Engineer: The target is ferredoxin:thioredoxin reductase: MNGIEEARRFVERVARRRGWAINPDERFVSFLVEGLARQRDRHGYYLCPCRESWEDREKDRDVVCPCVYAEADIAEYGQCFCGLFFSREAAREGREARSIPERRPPERCP

The starting nanobody, numbered sequentially, is: QVQLVETGGGLVQPGGSLRLSCTASGFSSPRYIMTWYRQAPGKQRELVAVILVLIDEMNYTDSVRGRFTISRDNTKNMVYLQMNSLKPEDTAVYYCNVYGNTSWGQGTQVTVSS

Co-folded model of the target and the binder:
Amino acid sequence: MNGIEEARRFVERVARRRGWAINPDERFVSFLVEGLARQRDRHGYYLCPCRESWEDREKDRDVVCPCVYAEADIAEYGQCFCGLFFSREAAREGREARSIPERRPPERCP
Amino acid sequence: QVQLVETGGGLVQPGGSLRLSCTASGFSSPRYIMTWYRQAPGKQRELVAVILVLIDEMNYTDSVRGRFTISRDNTKNMVYLQMNSLKPEDTAVYYCNVYGNTSWGQGTQVTVSS
Repeated sequence: MNGIEEARRFVERVARRRGWAINPDERFVSFLVEGLARQRDRHGYYLCPCRESWEDREKDRDVVCPCVYAEADIAEYGQCFCGLFFSREAAREGREARSIPERRPPERCP
Repeated sequence: QVQLVETGGGLVQPGGSLRLSCTASGFSSPRYIMTWYRQAPGKQRELVAVILVLIDEMNYTDSVRGRFTISRDNTKNMVYLQMNSLKPEDTAVYYCNVYGNTSWGQGTQVTVSS
């Protein structure tokens, strides 16, 4: 199983465990999954592909997928920051991913 | 106000090259995922290329992989699409956008004909 397939299965498991939907835009999801696989290759963990890394596992813990902000973002906006995960309602309504405000506190960013 | 301006299109023979440019301004949030789409007459707009700007990760639809390159100039807030080995089926209006944004620019016409 290549690294991309492994990352896809990880994303599916997260969505199932959290009761979230995966963004129905399959081409976009495939791109994000490749980004997660690359982040795992670079850092050793599934770091959010839309966020900067400290190059330090401890300092990056809040943005390891699924980031600690995902539940609040999904509750407020129907999607997580990268647009990978949706609420079931947002997916059912056919919402498209969009840019949402960064919930990560500035002091936690590199 | 969001503004998307595409330039660099034109008429080119098969096998030729073009470089498209995009400026994207007026967004109130950081633009982390930049895209190129294209729309041929009578067809739906399709995703061509994507760049995750913070980690310099790019991806492409299969029909352009190896021929097209998306890139970015951070100092000028510009995104580019280098198109090589152009084919007649690449003929379309090309649009840039931020992924998830529903407003579109005028686009730039690319015509590949012998």

Analyst: All structures and outcomes here are computed predictions, not measurements.

Engineer: Rank the binder variant P30A/Y32F/L52G against the start, our initial reference.

Analyst: The start has no reliable placement on the target, yet is predicted to bind more strongly. The variant also lacks one, so contacts cannot explain the difference.

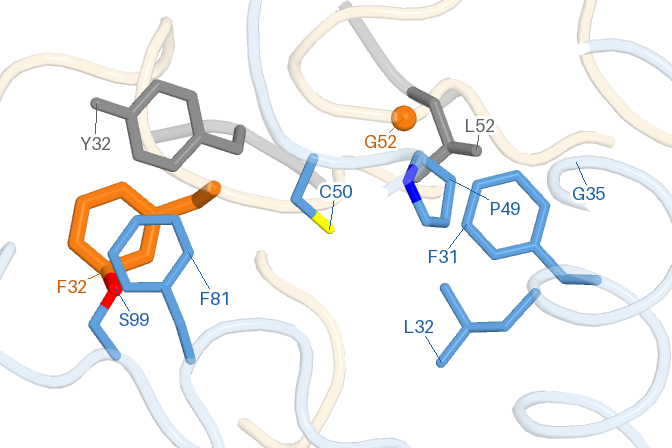
L52G/Y32F near target Phe31 and Phe81, with old side chains gray, new ones orange and target residues blue. These views use one predicted model apiece and draw its polar contacts as dashes; only those that persist from model to model count as bonds in the text.

Engineer: Does L52W/Y99F/G100Y undermine the still unplaced reference?

Analyst: Yes, predicted binding weakens. These aromatics in CDR2 and CDR3 yield no dependable interface to interpret.

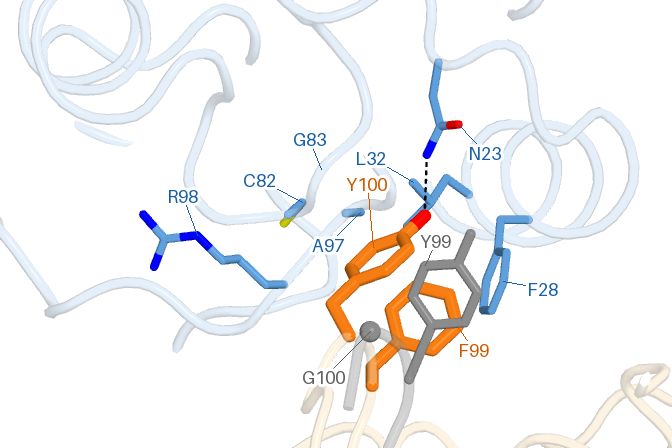
G100Y/Y99F near target Phe28, Cys82 and Ala97.

Engineer: Is Y32F/E57H/Y99F better, worse or the same as that reference?

Analyst: Far better in the prediction, and it becomes the reference. Binder Phe32 now rests against target Cys50, Phe81 and Cys82, and binder Phe99 against target Phe28, Cys82, Ala97 and Arg98. Binder His57 meets target Phe31, Glu34 and Arg38, hydrogen-bonding to Glu34. Removing two hydroxyls may ease burial, and replacing glutamate may relieve repulsion from Glu34, but no edit can be credited alone.

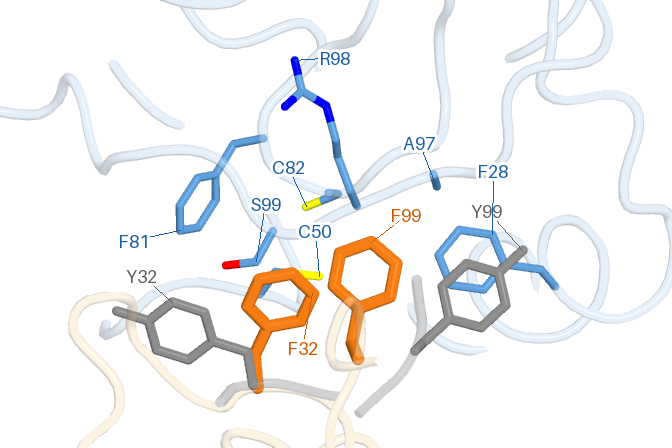
Y99F/Y32F near target Phe28, Cys50, Phe81 and Cys82.

Engineer: Binder Ile55 touches target Gly35, Gln39 and Pro49, with a backbone hydrogen bond to Arg38, while binder Met58 grazes target Phe31. Which binds more strongly, I55Y/M58I or the reference?

Analyst: The reference, by a wide predicted margin. The tyrosine hydrogen-bonds to the backbone of target Arg51 and Ser53 but loses Gly35 and Arg38, while binder Ile58 stays peripheral. The ring may fit poorly against the target helix.

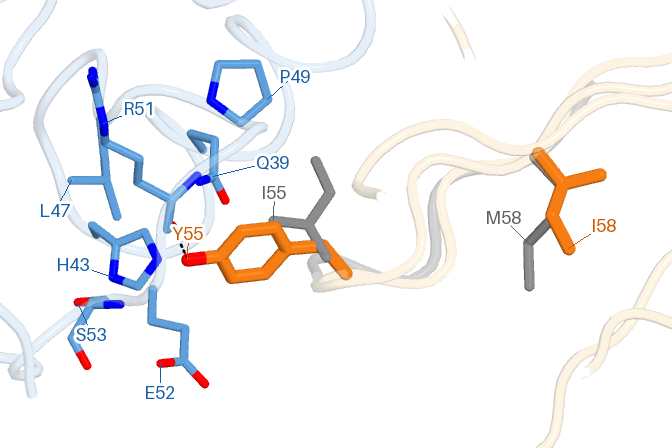
I55Y/M58I with target Gln39, Pro49, Arg51 and Ser53.

Engineer: Binder Ser29 hydrogen-bonds to target Ser99 and the Ile100 backbone, and both new phenylalanines touch target Cys82. Does S29T/F32L/F99E undermine the reference?

Analyst: Yes, predicted binding falls sharply, and no reliable placement remains. Losing two rings and putting a charge against a largely nonpolar patch are plausible causes.

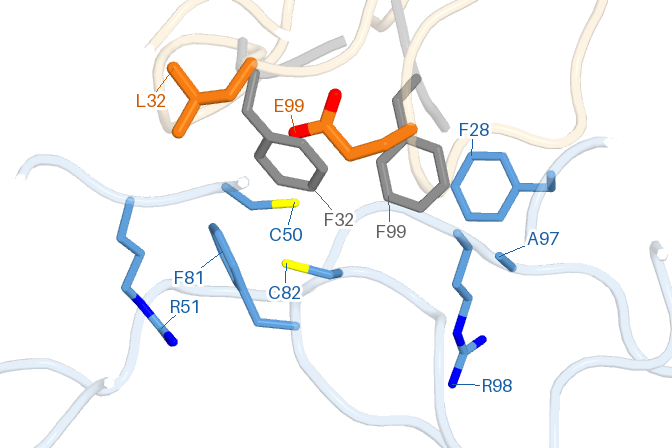
F99E/F32L near target Phe28, Phe81 and Cys82.

Engineer: Binder Leu52 contacts target Phe31 and Pro49, and binder Asn59 shares Phe31. Is L52Y/N59K better, worse or the same?

Analyst: Far worse, as modelled, with no convincing docking. Tyrosine may crowd the space beside target Phe31, or lysine may suit that surface poorly.

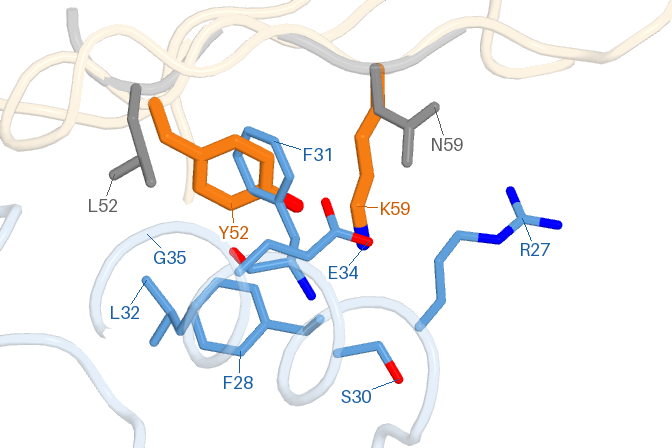
L52Y/N59K overlaid on the reference pose, near target Phe31 and Glu34.

Engineer: Binder Leu54 lies against target Arg51 and Glu52. Which binds more strongly, L54V or the reference?

Analyst: Neither; they are predicted to be equivalent, so leucine stays. Valine keeps both contacts and adds target Cys50, while binder Ile55 loses its backbone hydrogen bond. The changes may offset each other.

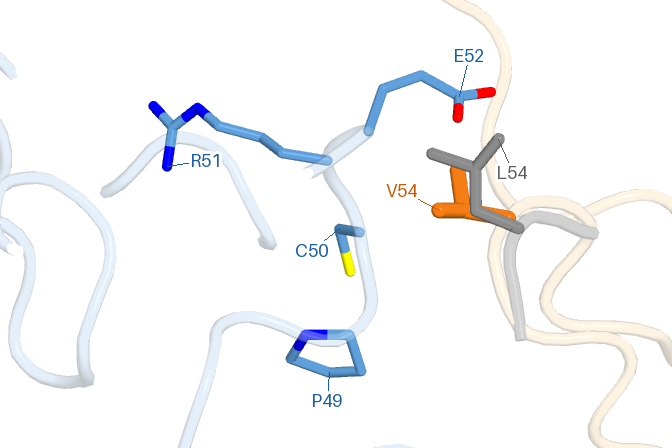
L54V near target Cys50, Arg51 and Glu52.

Engineer: Binder Ile33 touches target Phe28, and binder His57 meets target Phe31, Glu34 and Arg38. Does I33L/H57L undermine the reference?

Analyst: No, it improves predicted binding, and both edits carry forward. Binder Leu33 reaches target Phe31 as well as Phe28. Binder Leu57 keeps histidine's neighbors without the hydrogen bond. Together they probably give target Phe31 better nonpolar cover.

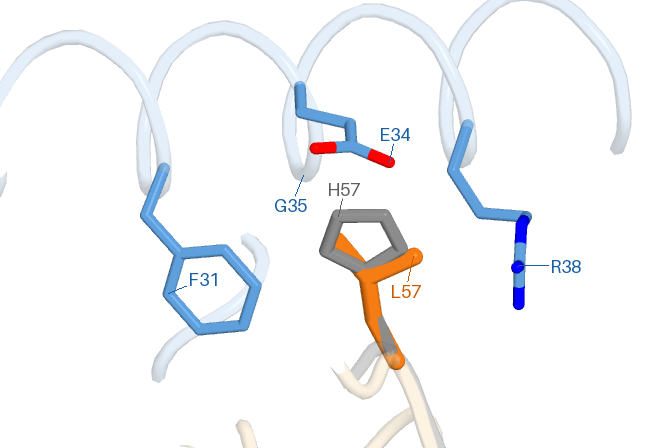
H57L near target Phe31, Glu34 and Arg38.

Engineer: Binder Ser29 bonds to the target's Ile100 backbone, and binder Leu57 has those three helix contacts. Is S29Q/L57K better, worse or the same?

Analyst: The prediction is far worse, without a trustworthy pose. Lysine could pair with target Glu34, but would also bring charge near Arg38 and Phe31. Glutamine may be too long to reproduce serine's bond.

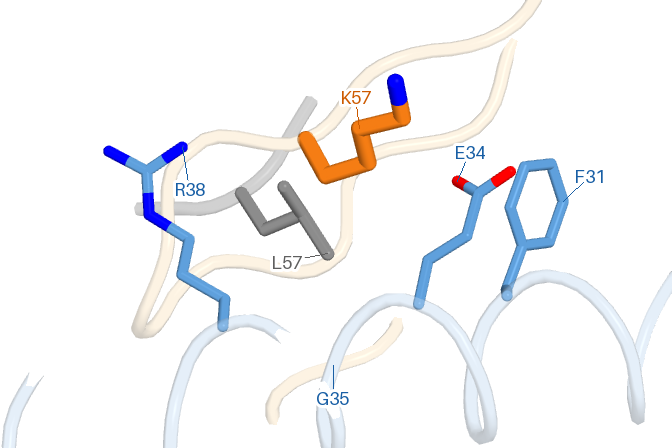
L57K near target Phe31, Glu34 and Arg38.

Engineer: Binder Leu52 now touches target Phe31 and Leu32, and binder Asn59 still meets Phe31. Rank L52V/N59D against the reference.

Analyst: The reference is expected to bind far more strongly. Both new residues touch target Phe31, but valine trades Leu32 for Pro49. Its shorter reach, or aspartate's charge near target Glu34, could be responsible.

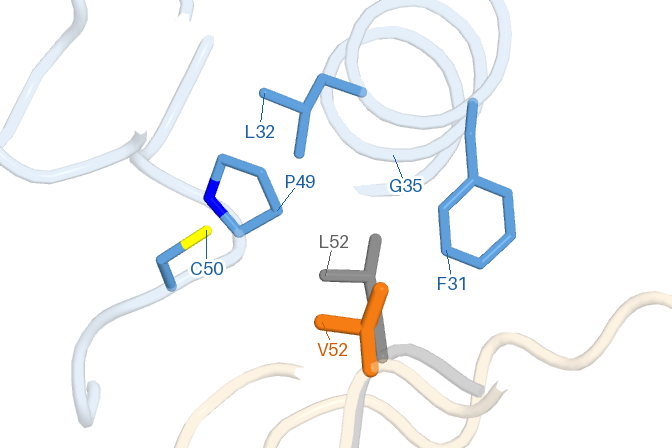
L52V near target Phe31, Leu32 and Pro49.

Engineer: Does I51A/L54Y/L57A undermine the reference? Binder Ile51 skims target Phe31, binder Leu54 meets target Arg51 and Glu52, and binder Leu57 covers the helix.

Analyst: Yes, modelled binding is weaker. Tyrosine adds target Cys50, but binder Ala57 retains only target Arg38. Lost packing on Phe31 and Glu34 may outweigh the hydrogen bonds gained elsewhere.

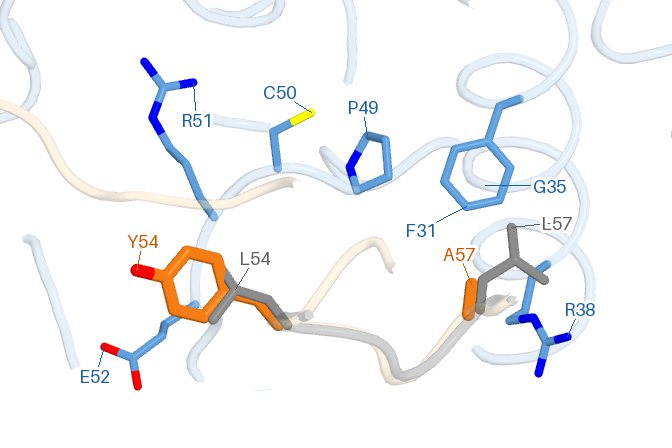
L54Y/L57A near target Phe31, Arg38 and Cys50.

Engineer: Binder Leu33 spans target Phe28 and Phe31, while binder Asp56 hardly reaches target Arg38. Is L33S/D56S better, worse or the same?

Analyst: Far worse, by prediction. The binder shifts, its Ser33 only brushes target Pro49 and Cys50, and its Phe32 loses its packing. Binder position 56 stays marginal, suggesting the missing leucine was an anchor.

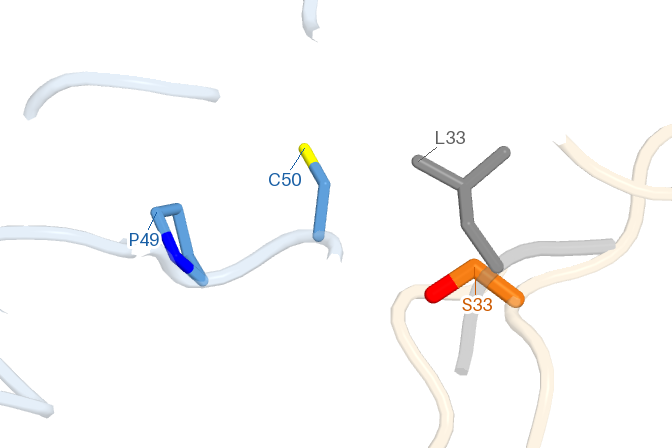
L33S near target Pro49 and Cys50, with the reference overlaid on the variant's pose.

Engineer: Binder Phe32 touches target Cys50, Phe81 and Cys82, binder Val50 meets target Phe31, and binder Asp56 grazes target Arg38. Which binds more strongly, F32I/V50F/D56E or the reference?

Analyst: The reference, by a large computed margin. Isoleucine loses target Cys82, the new phenylalanine adds target Arg27, and glutamate stays peripheral. The binder may need a ring at 32, or tolerate bulk poorly at 50.

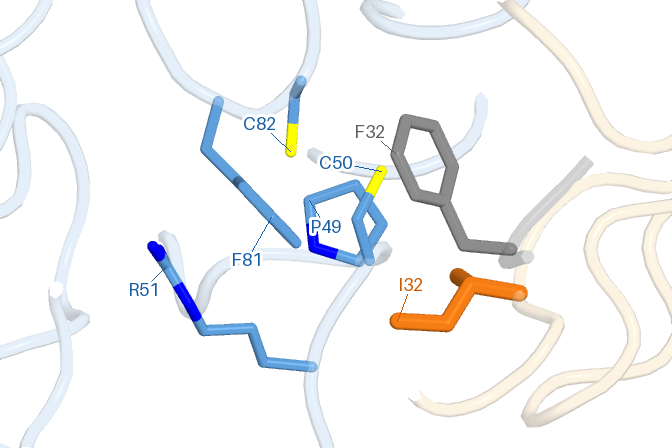
F32I near target Cys50, Phe81 and Cys82.

Engineer: S29F/F32V replaces that same ring and the serine bonded to target Ile100. Does it undermine the reference?

Analyst: Yes, severely in the prediction. Neither new residue holds a stable contact. Valine is probably too short, and phenylalanine has no hydroxyl for serine's bond.

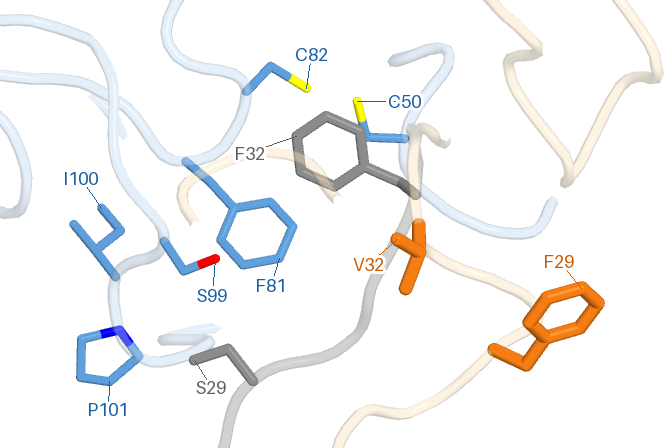
F32V/S29F near target Cys50, Phe81 and Ile100.

Engineer: Binder Leu54 still touches target Arg51 and Glu52. On the present reference, is L54V better, worse or the same?

Analyst: About the same in predicted binding, so it is not kept. Valine retains only target Arg51, while binder Lys76 forms a salt bridge with target Glu52, perhaps compensating.

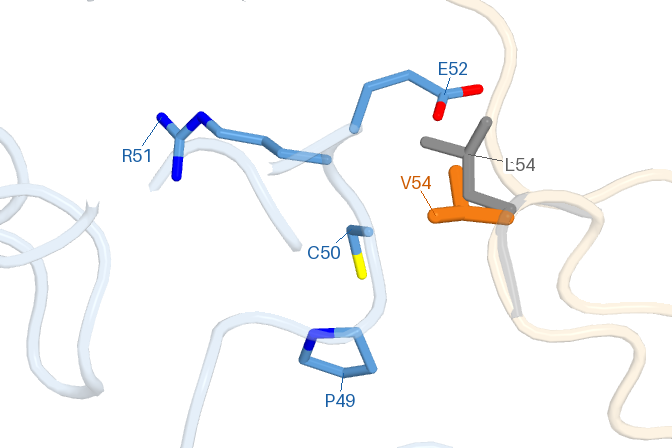
L54V near target Pro49, Arg51 and Glu52.

Engineer: Binder Pro30 has no consistent target contact. Rank P30G against the reference.

Analyst: The variant is predicted to be stronger and becomes the reference. Glycine only brushes target Ser99, but binder Ser29 gains contact with target Phe81. Freeing the backbone from proline's ring may let CDR1 settle better.

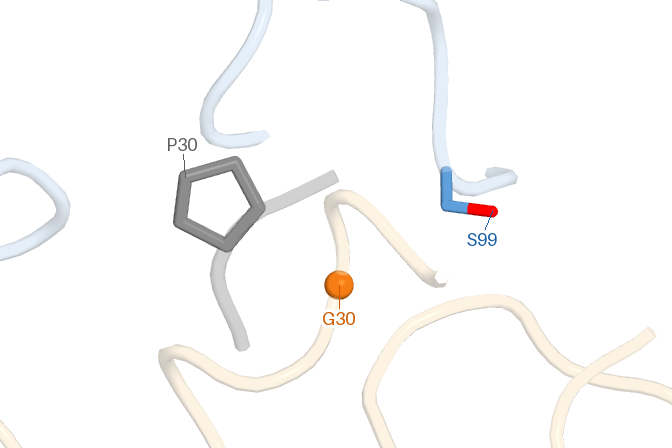
P30G near target Ser99, with the earlier binder overlaid on the variant's pose.

Engineer: Binder Ser28 grazes target Ser99. Binder Leu52 and Asn59 touch target Phe31, with the leucine also reaching target Leu32. Does S28L/L52K/N59S undermine the reference?

Analyst: Yes, expected binding drops steeply and the placement becomes unreliable. Burying lysine against those nonpolar residues is a likely cost, though the other edits may contribute.

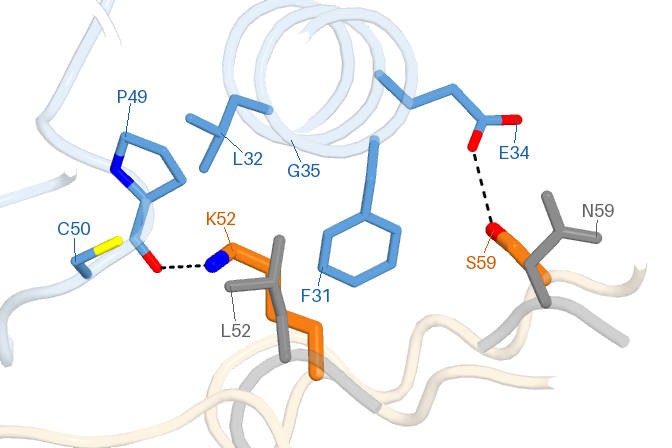
L52K/N59S near target Phe31, Leu32 and Glu34.

Engineer: Which design is best overall?

Analyst: The one carrying P30G/Y32F/I33L/E57L/Y99F, with a confidently modelled interface and far better predicted binding than the start: QVQLVETGGGLVQPGGSLRLSCTASGFSSGRFLMTWYRQAPGKQRELVAVILVLIDLMNYTDSVRGRFTISRDNTKNMVYLQMNSLKPEDTAVYYCNVFGNTSWGQGTQVTVSS

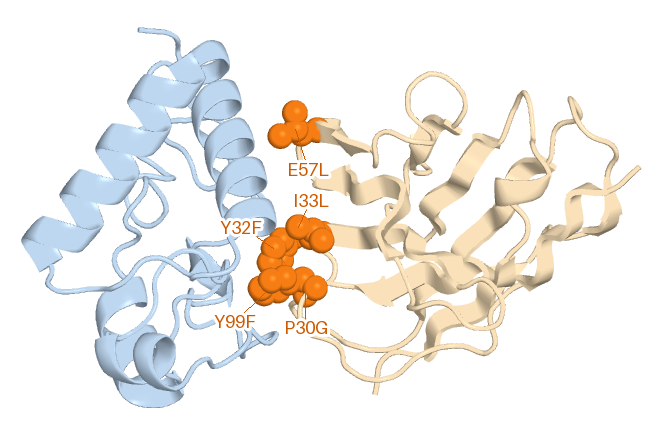
The final complex, with the target pale blue, the binder pale orange and side chains differing from the start as orange spheres.

Engineer: What does this target want from a binder?

Analyst: The predictions favor nonpolar cover of its helical face. Binder Leu33, Val50, Leu52 and Leu57 surround target Phe31, joined by binder Asn59, while binder Ile55 sits against target Gly35 and Pro49 and makes backbone hydrogen bonds to Arg38 and Arg42. They also favor phenylalanine at binder 32, against target Cys50 and Phe81, and at binder 99, against target Phe28, Cys82 and Ala97 through Ser99. In CDR1 they prefer a flexible Gly30 beside a small Ser29 that bonds to target Ile100. Binder position 54 accepts leucine or valine.

They disfavor charge at binder 52, 57 or 99, smaller side chains at 32, 33, 52 or 57, and added bulk at 29, 50, 52 or 55. Those warnings are inferences from combined edits, since only P30G and L54V appear alone.